The target is acyl-CoA thioester hydrolase, or possibly one domain of it.

Target sequence: MEAKPCSASLAIKTTHVLPPDTNPYNTLFGGKLMAHLDDIAGIAAVKHANNPVVTASTDSVDFLAPVRVGQYISIEAFVTWTHNTSMEVFIRAITEDIKTGDRKACTTAFMTFVAIDENGKPISVPPVYPENEDEKMLHESAPLRANRREERRLNSKKLAETFGTTYRTEK

Starting nanobody, numbered sequentially along the chain: QVQLVETGGGLVQPGGSLRLSCTASGFTSSDKYSTWYRQAPGKQRELVAVIANSDGTSNYTDSVRGRFTISRDNTKNMVYLQMNSLKPEDTAVYYCNVQSPGSWGQGTQVTVSS

Here is the predicted structure of the unmutated complex.
Amino acid sequence: MEAKPCSASLAIKTTHVLPPDTNPYNTLFGGKLMAHLDDIAGIAAVKHANNPVVTASTDSVDFLAPVRVGQYISIEAFVTWTHNTSMEVFIRAITEDIKTGDRKACTTAFMTFVAIDENGKPISVPPVYPENEDEKMLHESAPLRANRREERRLNSKKLAETFGTTYRTEK
Amino acid sequence: QVQLVETGGGLVQPGGSLRLSCTASGFTSSDKYSTWYRQAPGKQRELVAVIANSDGTSNYTDSVRGRFTISRDNTKNMVYLQMNSLKPEDTAVYYCNVQSPGSWGQGTQVTVSS
Repeated sequence: MEAKPCSASLAIKTTHVLPPDTNPYNTLFGGKLMAHLDDIAGIAAVKHANNPVVTASTDSVDFLAPVRVGQYISIEAFVTWTHNTSMEVFIRAITEDIKTGDRKACTTAFMTFVAIDENGKPISVPPVYPENEDEKMLHESAPLRANRREERRLNSKKLAETFGTTYRTEK
Repeated sequence: QVQLVETGGGLVQPGGSLRLSCTASGFTSSDKYSTWYRQAPGKQRELVAVIANSDGTSNYTDSVRGRFTISRDNTKNMVYLQMNSLKPEDTAVYYCNVQSPGSWGQGTQVTVSS
């Protein structure tokens, strides 16, 4: 399976932040922003895999600055690293003030997707390779994030066992 | 059981246009993405276009960017591919997928020839 560059999966969206999407403080609802991140990341994963994908995890989302009504927000995503059937995607969001042209990095995120075949079974993805130093940094550090991801998964399973399926409002 | 039905293919001259439609039935959609793929004789199936079902964010393979437009009608559970400025290399069977487990449909043949 031929390797693909990080740039082959690049997906970008720019949108105008409008009042229906904001809270009373004129900032974009966090849930709306997270939906944008998931959509763009999934498109990047589909482009890399050339197959349907499912979200395996939202590994991290860091909100660094507010997103305000009237700003444009640009969201970029690309695949940074692959392992067998899995793809790690890096996402970043940048706001731009129309009046001043000022830009701020408002969000960074990592998400993991799995490629699936027509039967819904995991399928291998092409390897990915970096083409510049920033991509190389993300690519080379990805195994450490993957190890942390597995540790979190195990802890999450233990938490799920601890709390079980009995609702807290019962007995 | 998912049933995908692609329609709208046909024979068209270079520079012409076609609009493909896809109807999905037999499942409750919780899918996030709708896609069009194509397969030319002797080649592997390739992605053509993808759209996020939530807000219509779309992306394309480079060979069709600027010529093809993917869209979705969420109320009718339909996916479209508007193909303009068609070229002979666009000749293929076109398939849609809505990221649900199941078989692919039969596809719709697009032939671009003078």

Every structure and binding outcome here comes from prediction, and none from measurement.

Trial 1 makes the changes K32R and Y33K in CDR1 and V50A in CDR2. The predicted effect is strongly negative, and the complex cannot be modelled reliably. Originally, all three positions meet a target helix: K32 forms a salt bridge with its D38, Y33 hydrogen-bonds to the D38 backbone and lies against D39, G42 and I43, and V50 covers I43 and V46. Losing nonpolar surface may matter, but no single change can be blamed.

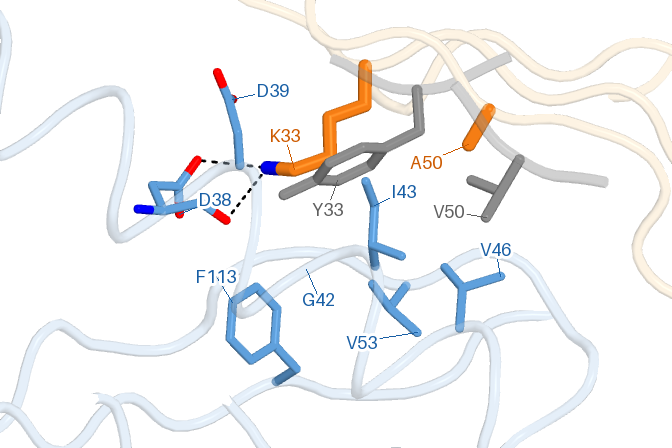
Y33K and V50A near target D38, D39, G42, I43 and V46, with old side chains in gray, new ones in orange and target residues in blue. Each close-up shows one of several predicted models, with close polar atoms joined by dashes; the text counts only contacts that most of the models share.

Trial 2 tries G102S in CDR3, and predicted binding is essentially unchanged. Serine keeps glycine's backbone hydrogen bond with E118, in a target loop, and adds another bond to that backbone. An exposed hydrogen bond often just replaces one with water, which may explain why nothing is gained.

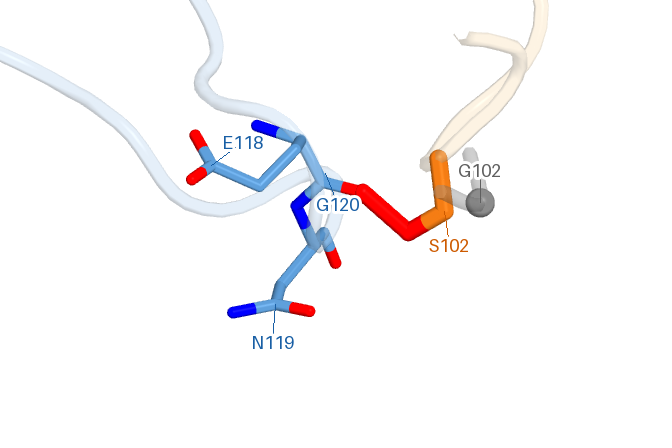
G102S beside target E118, N119 and G120.

Trial 3 combines K32Q and T35S in CDR1 with V50T. The variant is a much poorer predicted binder, with no dependable placement on the target. Glutamine lacks the charge that paired with target D38, threonine brings a hydroxyl to the greasy I43 and V46 patch, and serine shortens a residue that only grazed V46. Their effects cannot be separated.

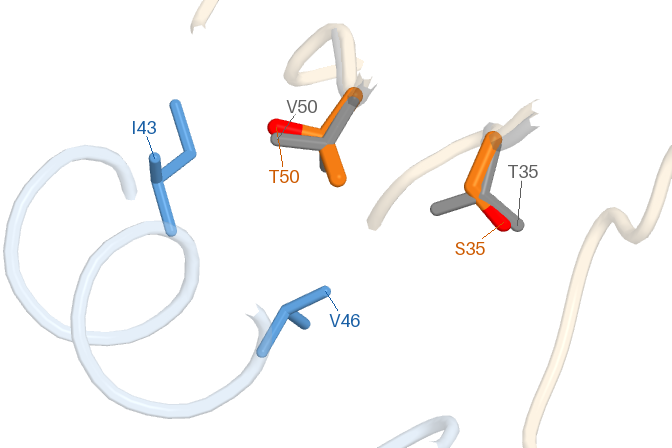
V50T and T35S near target I43 and V46, with the variant laid onto the earlier design's pose.

Trial 4 introduces T57D in CDR2, with a negative predicted effect. Threonine hydrogen-bonds to K13, on a target strand, and rests against both K13 and I43. Aspartate makes a salt bridge with K13 and reaches I40, but leaves I43. A charge pair apparently does not replace threonine's mixed polar and nonpolar fit.

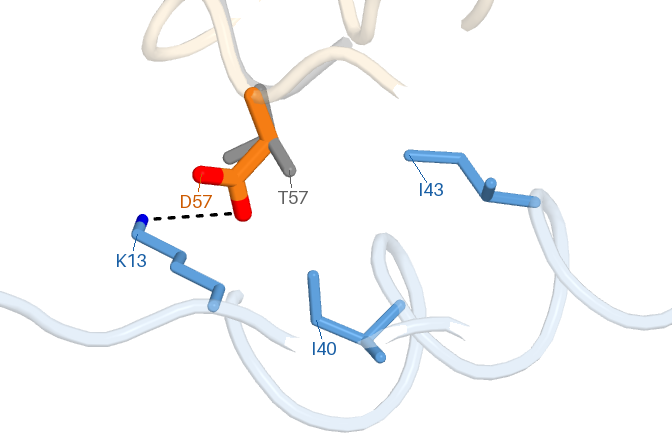
T57D among target K13, I40 and I43.

Trial 5 joins K32L to the CDR3 changes N97H and Q99E. The predicted effect is severely negative, leaving the binding mode uncertain. Leucine cannot maintain the salt bridge to target D38. Glutamate lacks the amide with which Q99 presumably donates its hydrogen bond to the target's V53 backbone, while N97 had only brushed target P52. Either polar loss could contribute.

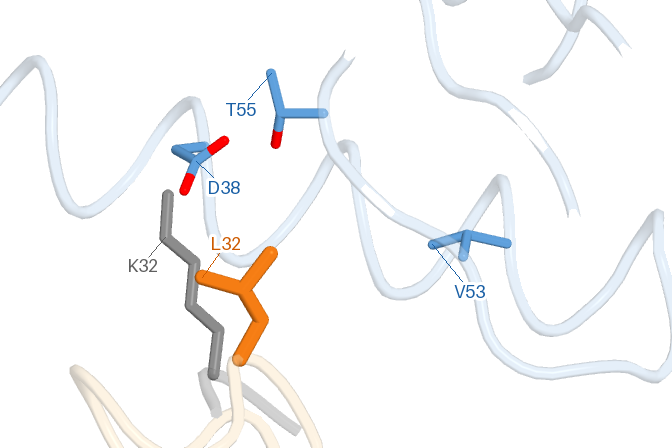
K32L near target D38, V53 and T55, with the variant laid onto the earlier design's pose.

Trial 6 pairs Y33E with P101S and G102Y in CDR3. This is a far poorer predicted binder, and no trustworthy complex emerges. Glutamate would put negative charge near target D38 and D39. The other changes alter the segment that meets target E118 and G120, removing a rigid proline and adding bulk. Any of these could be responsible.

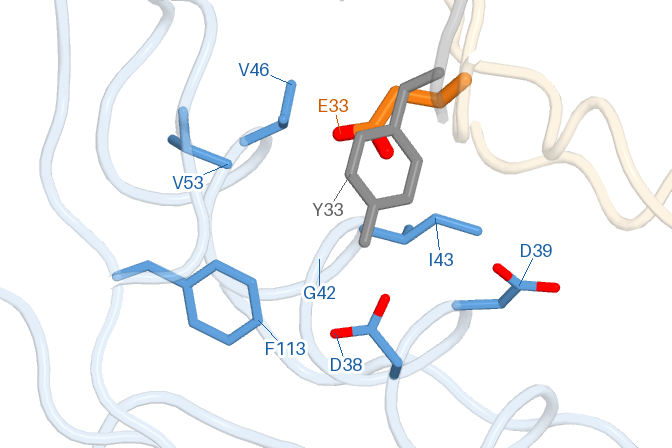
Y33E near target D38, D39, G42 and I43.

Trial 7 tests P101G, which has a neutral predicted effect. Proline sits against target G120, whereas glycine makes only a glancing contact with E118. The proline ring therefore seems dispensable, and the starting design remains the current lead.

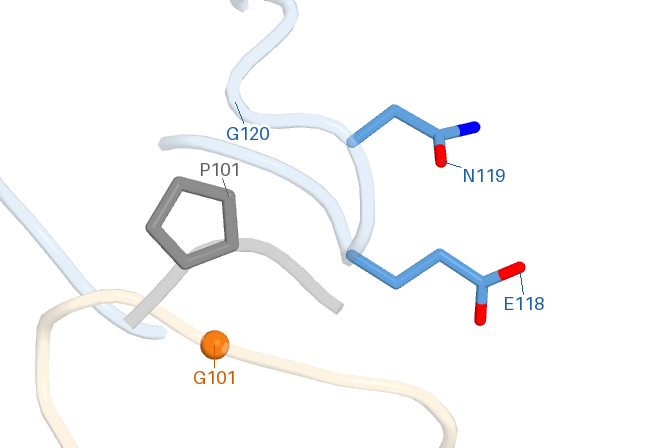
P101G beside target E118, N119 and G120.

In trial 8, T57I gives a poorer predicted binder. Isoleucine touches target K13, I40 and I43, widening the nonpolar contact, but cannot hydrogen-bond to K13. Taken with the aspartate result, this suggests that the site suits a small side chain offering both a hydroxyl and a methyl group.

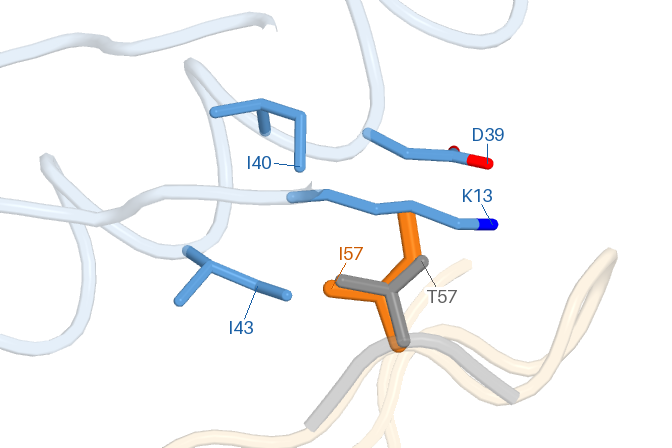
T57I among target K13, D39, I40 and I43.

Trial 9 makes the change Q99H, and predicted binding stays about level. Glutamine's hydrogen bond to the target's V53 backbone gives way to a contact between the histidine ring and target P52. The two may be of similar value, so that hydrogen bond does not appear essential.

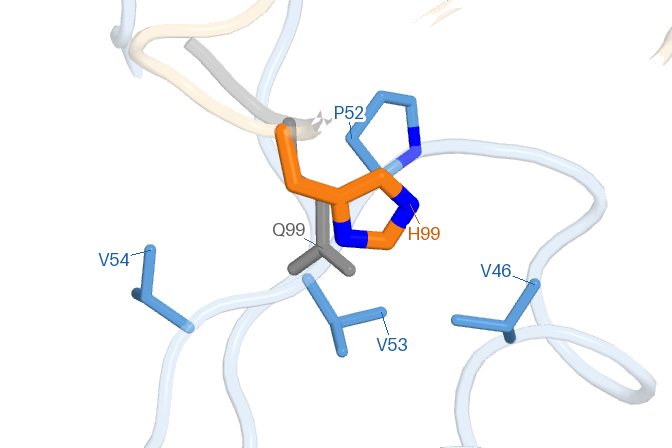
Q99H near target P52, V53 and V54.

Trial 10 introduces Y33L. The predicted effect is positive, and this variant becomes the current lead. Leucine stays against target G42 but gives up tyrosine's hydrogen bond to the D38 backbone and its contacts with D39 and I43. The binder's V50 also loses touch with target V46. These losses do not explain the gain, though a compact nonpolar group may settle more easily where glycine leaves the helix surface open.

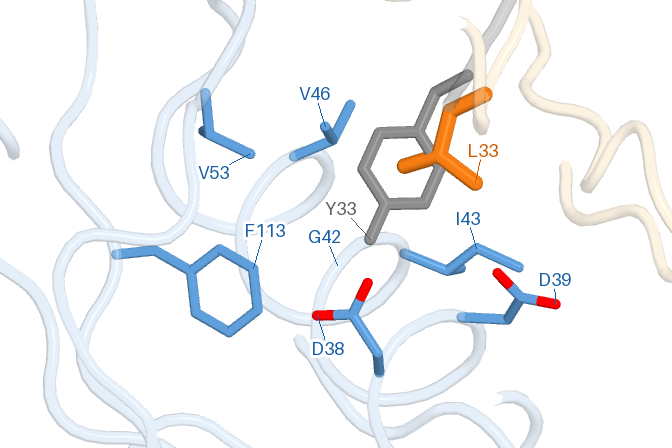
Y33L near target D38, D39, G42 and I43.

Trial 11 adds T57I, N97W and Q99I to the current lead. The result is a much poorer predicted binder whose position on the target is unresolved. Before the changes, T57 leans on target K13, N97 skims P52, and Q99 bonds to the V53 backbone. All three polar side chains become hydrophobic, and tryptophan might crowd the site. T57I was unfavorable alone, but its share here is unknown.

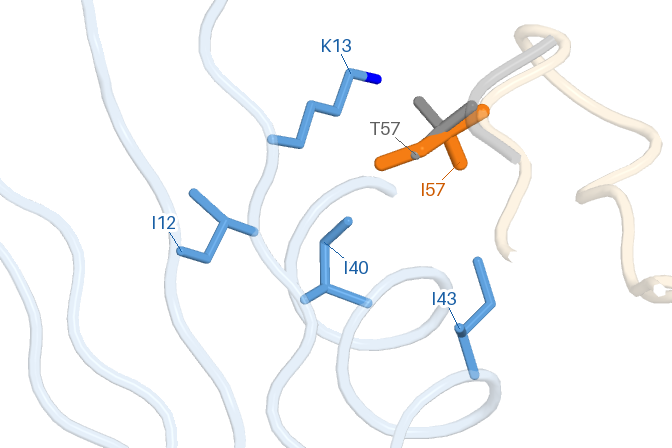
T57I near target I12, K13, I40 and I43.

Trial 12 brings together N59D in CDR2 with V98L and G102S in CDR3. Their predicted effect is positive, and all three are carried forward. Asparagine at 59 touched target I43 and K47 and hydrogen-bonded to K47, whereas aspartate leaves I43 and forms a salt bridge with that lysine. Position 98 has no stable target contact before or after, and position 102 only grazes the target's E118 loop in both designs. The framework residue R45 gains a salt bridge with target E118. Better charge pairing is a plausible cause, although no change is isolated.

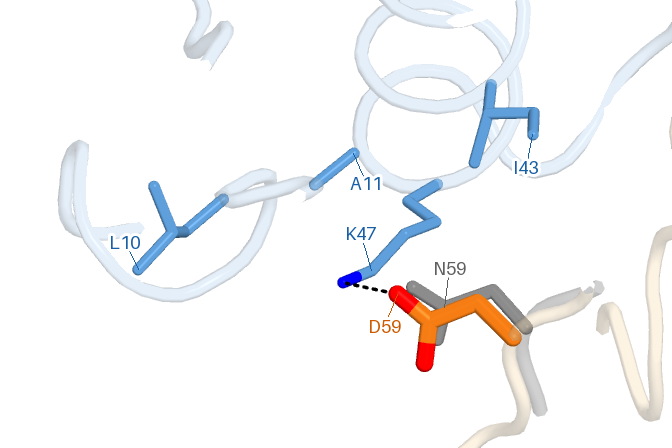
N59D near target L10, A11, I43 and K47.

Trial 13 tries S103D in CDR3, with no appreciable predicted effect. Neither residue holds a steady contact with the target, so the new charge probably faces solvent. The binder's L33 loses a contact with target I43 that the current lead has, at no evident cost. The change is not kept.

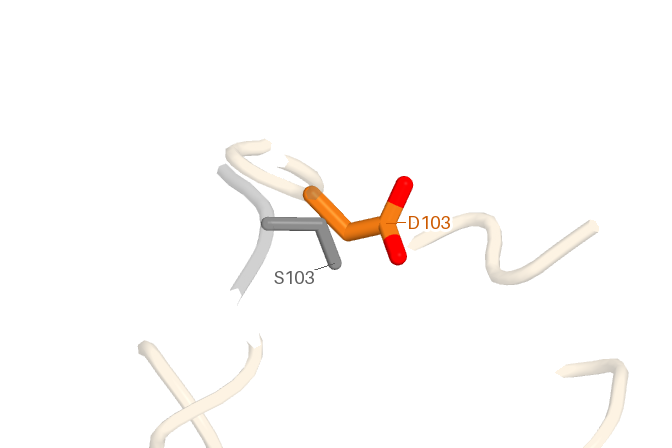
S103D, with no target residue close enough to be drawn.

With N97K, trial 14 yields a better predicted binder, which becomes the current lead. Asparagine scarcely reached target P52, while lysine lies against it, probably using its long hydrocarbon stem. Elsewhere, the binder's T57 regains its hydrogen bond to target K13. The binder also loses the contacts of L33 with I43 and of Q99 with P52, along with the salt bridge from R45 to E118, so the gain may reflect a wider resettling.

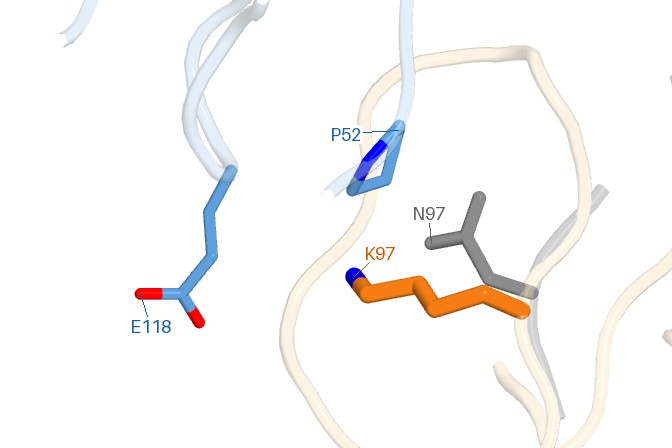
N97K near target P52 and E118.

Trial 15 tests S103L, and the predicted effect is strongly negative. Serine lightly touches target E118, and leucine finds no lasting partner. The binder's P101 separates from target G120, and S102 loses its backbone hydrogen bond with E118, although W104 gains contact with P52. Since aspartate was tolerated in an earlier lead, a bulky hydrophobic residue may specifically disturb this stretch of CDR3.

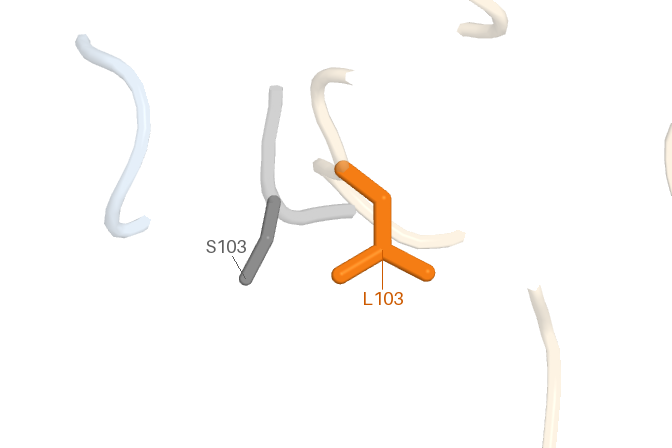
S103L, with the old binder laid onto the new pose and no target residue close enough to be drawn.

In trial 16, T35G leaves predicted binding about where it was. Threonine's faint contact with target V46 disappears, while the binder's L47 and V50 gain contacts with target N50 and V46, respectively. The threonine seems to contribute little that its neighbors cannot replace, and the current lead stands.

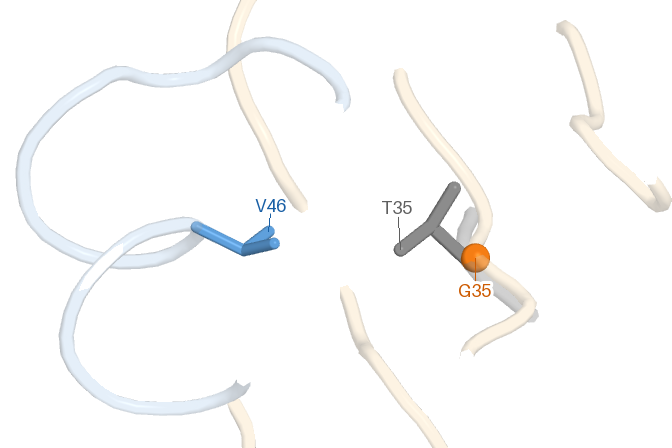
T35G near target V46.

Trial 17 makes the change S102N and produces a poorer predicted binder. Serine's backbone hydrogen bond with target E118 dwindles to a passing contact. The binder's Q99 also loses its bond to the target's V53 backbone, though L33 regains I43. Because glycine and serine performed alike, the larger asparagine may be shifting the loop.

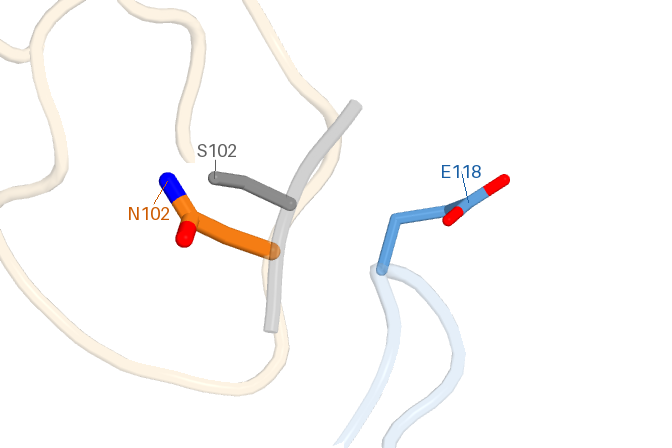
S102N beside target E118.

The best design overall is the one from trial 14, carrying Y33L, N59D, N97K, V98L and G102S. It is a far better predicted binder than the starting nanobody, and its interface is modelled with confidence.

Final sequence: QVQLVETGGGLVQPGGSLRLSCTASGFTSSDKLSTWYRQAPGKQRELVAVIANSDGTSDYTDSVRGRFTISRDNTKNMVYLQMNSLKPEDTAVYYCKLQSPSSWGQGTQVTVSS

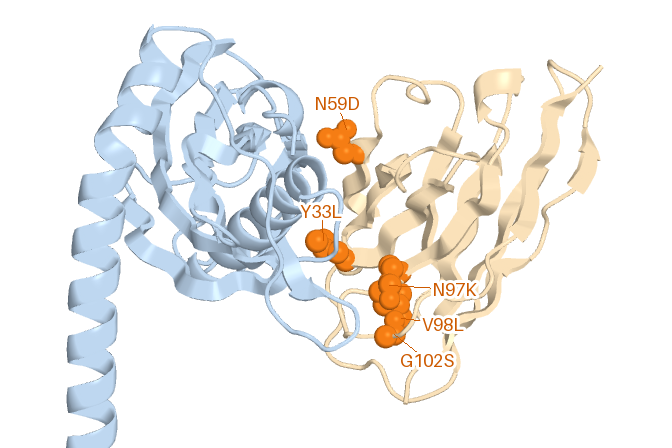
The whole final complex, with the target in pale blue, the binder in pale orange and side chains that differ from the start as orange spheres.

The predictions favor a binder that covers the target helix from D38 to K47 with compact nonpolar side chains: L33 on target G42, V50 on I43, A52 on D39, and framework L47 on V46 and K47. Complementary charges surround this patch, with the binder's K32, D55 and D59 pairing with target D38, K13 and K47, respectively, and S54 hydrogen-bonding to D39. Beside target K13 and I43, threonine at binder position 57 is preferred to aspartate or isoleucine.

The target's loop from N50 to P52 is held by framework Y37, the backbones of the binder's R45 and L47, and a long lysine at 97. Next to it, binder position 99 accepts glutamine or histidine. The target's E118 loop is best met by a small residue at 102 that allows the backbones to pair, while positions 35 and 101 tolerate glycine.

The predictions argue against leucine at 103 and asparagine at 102. They also caution against replacing K32, putting charge at 33, or making V50 smaller or more polar, though these were tested only in combinations.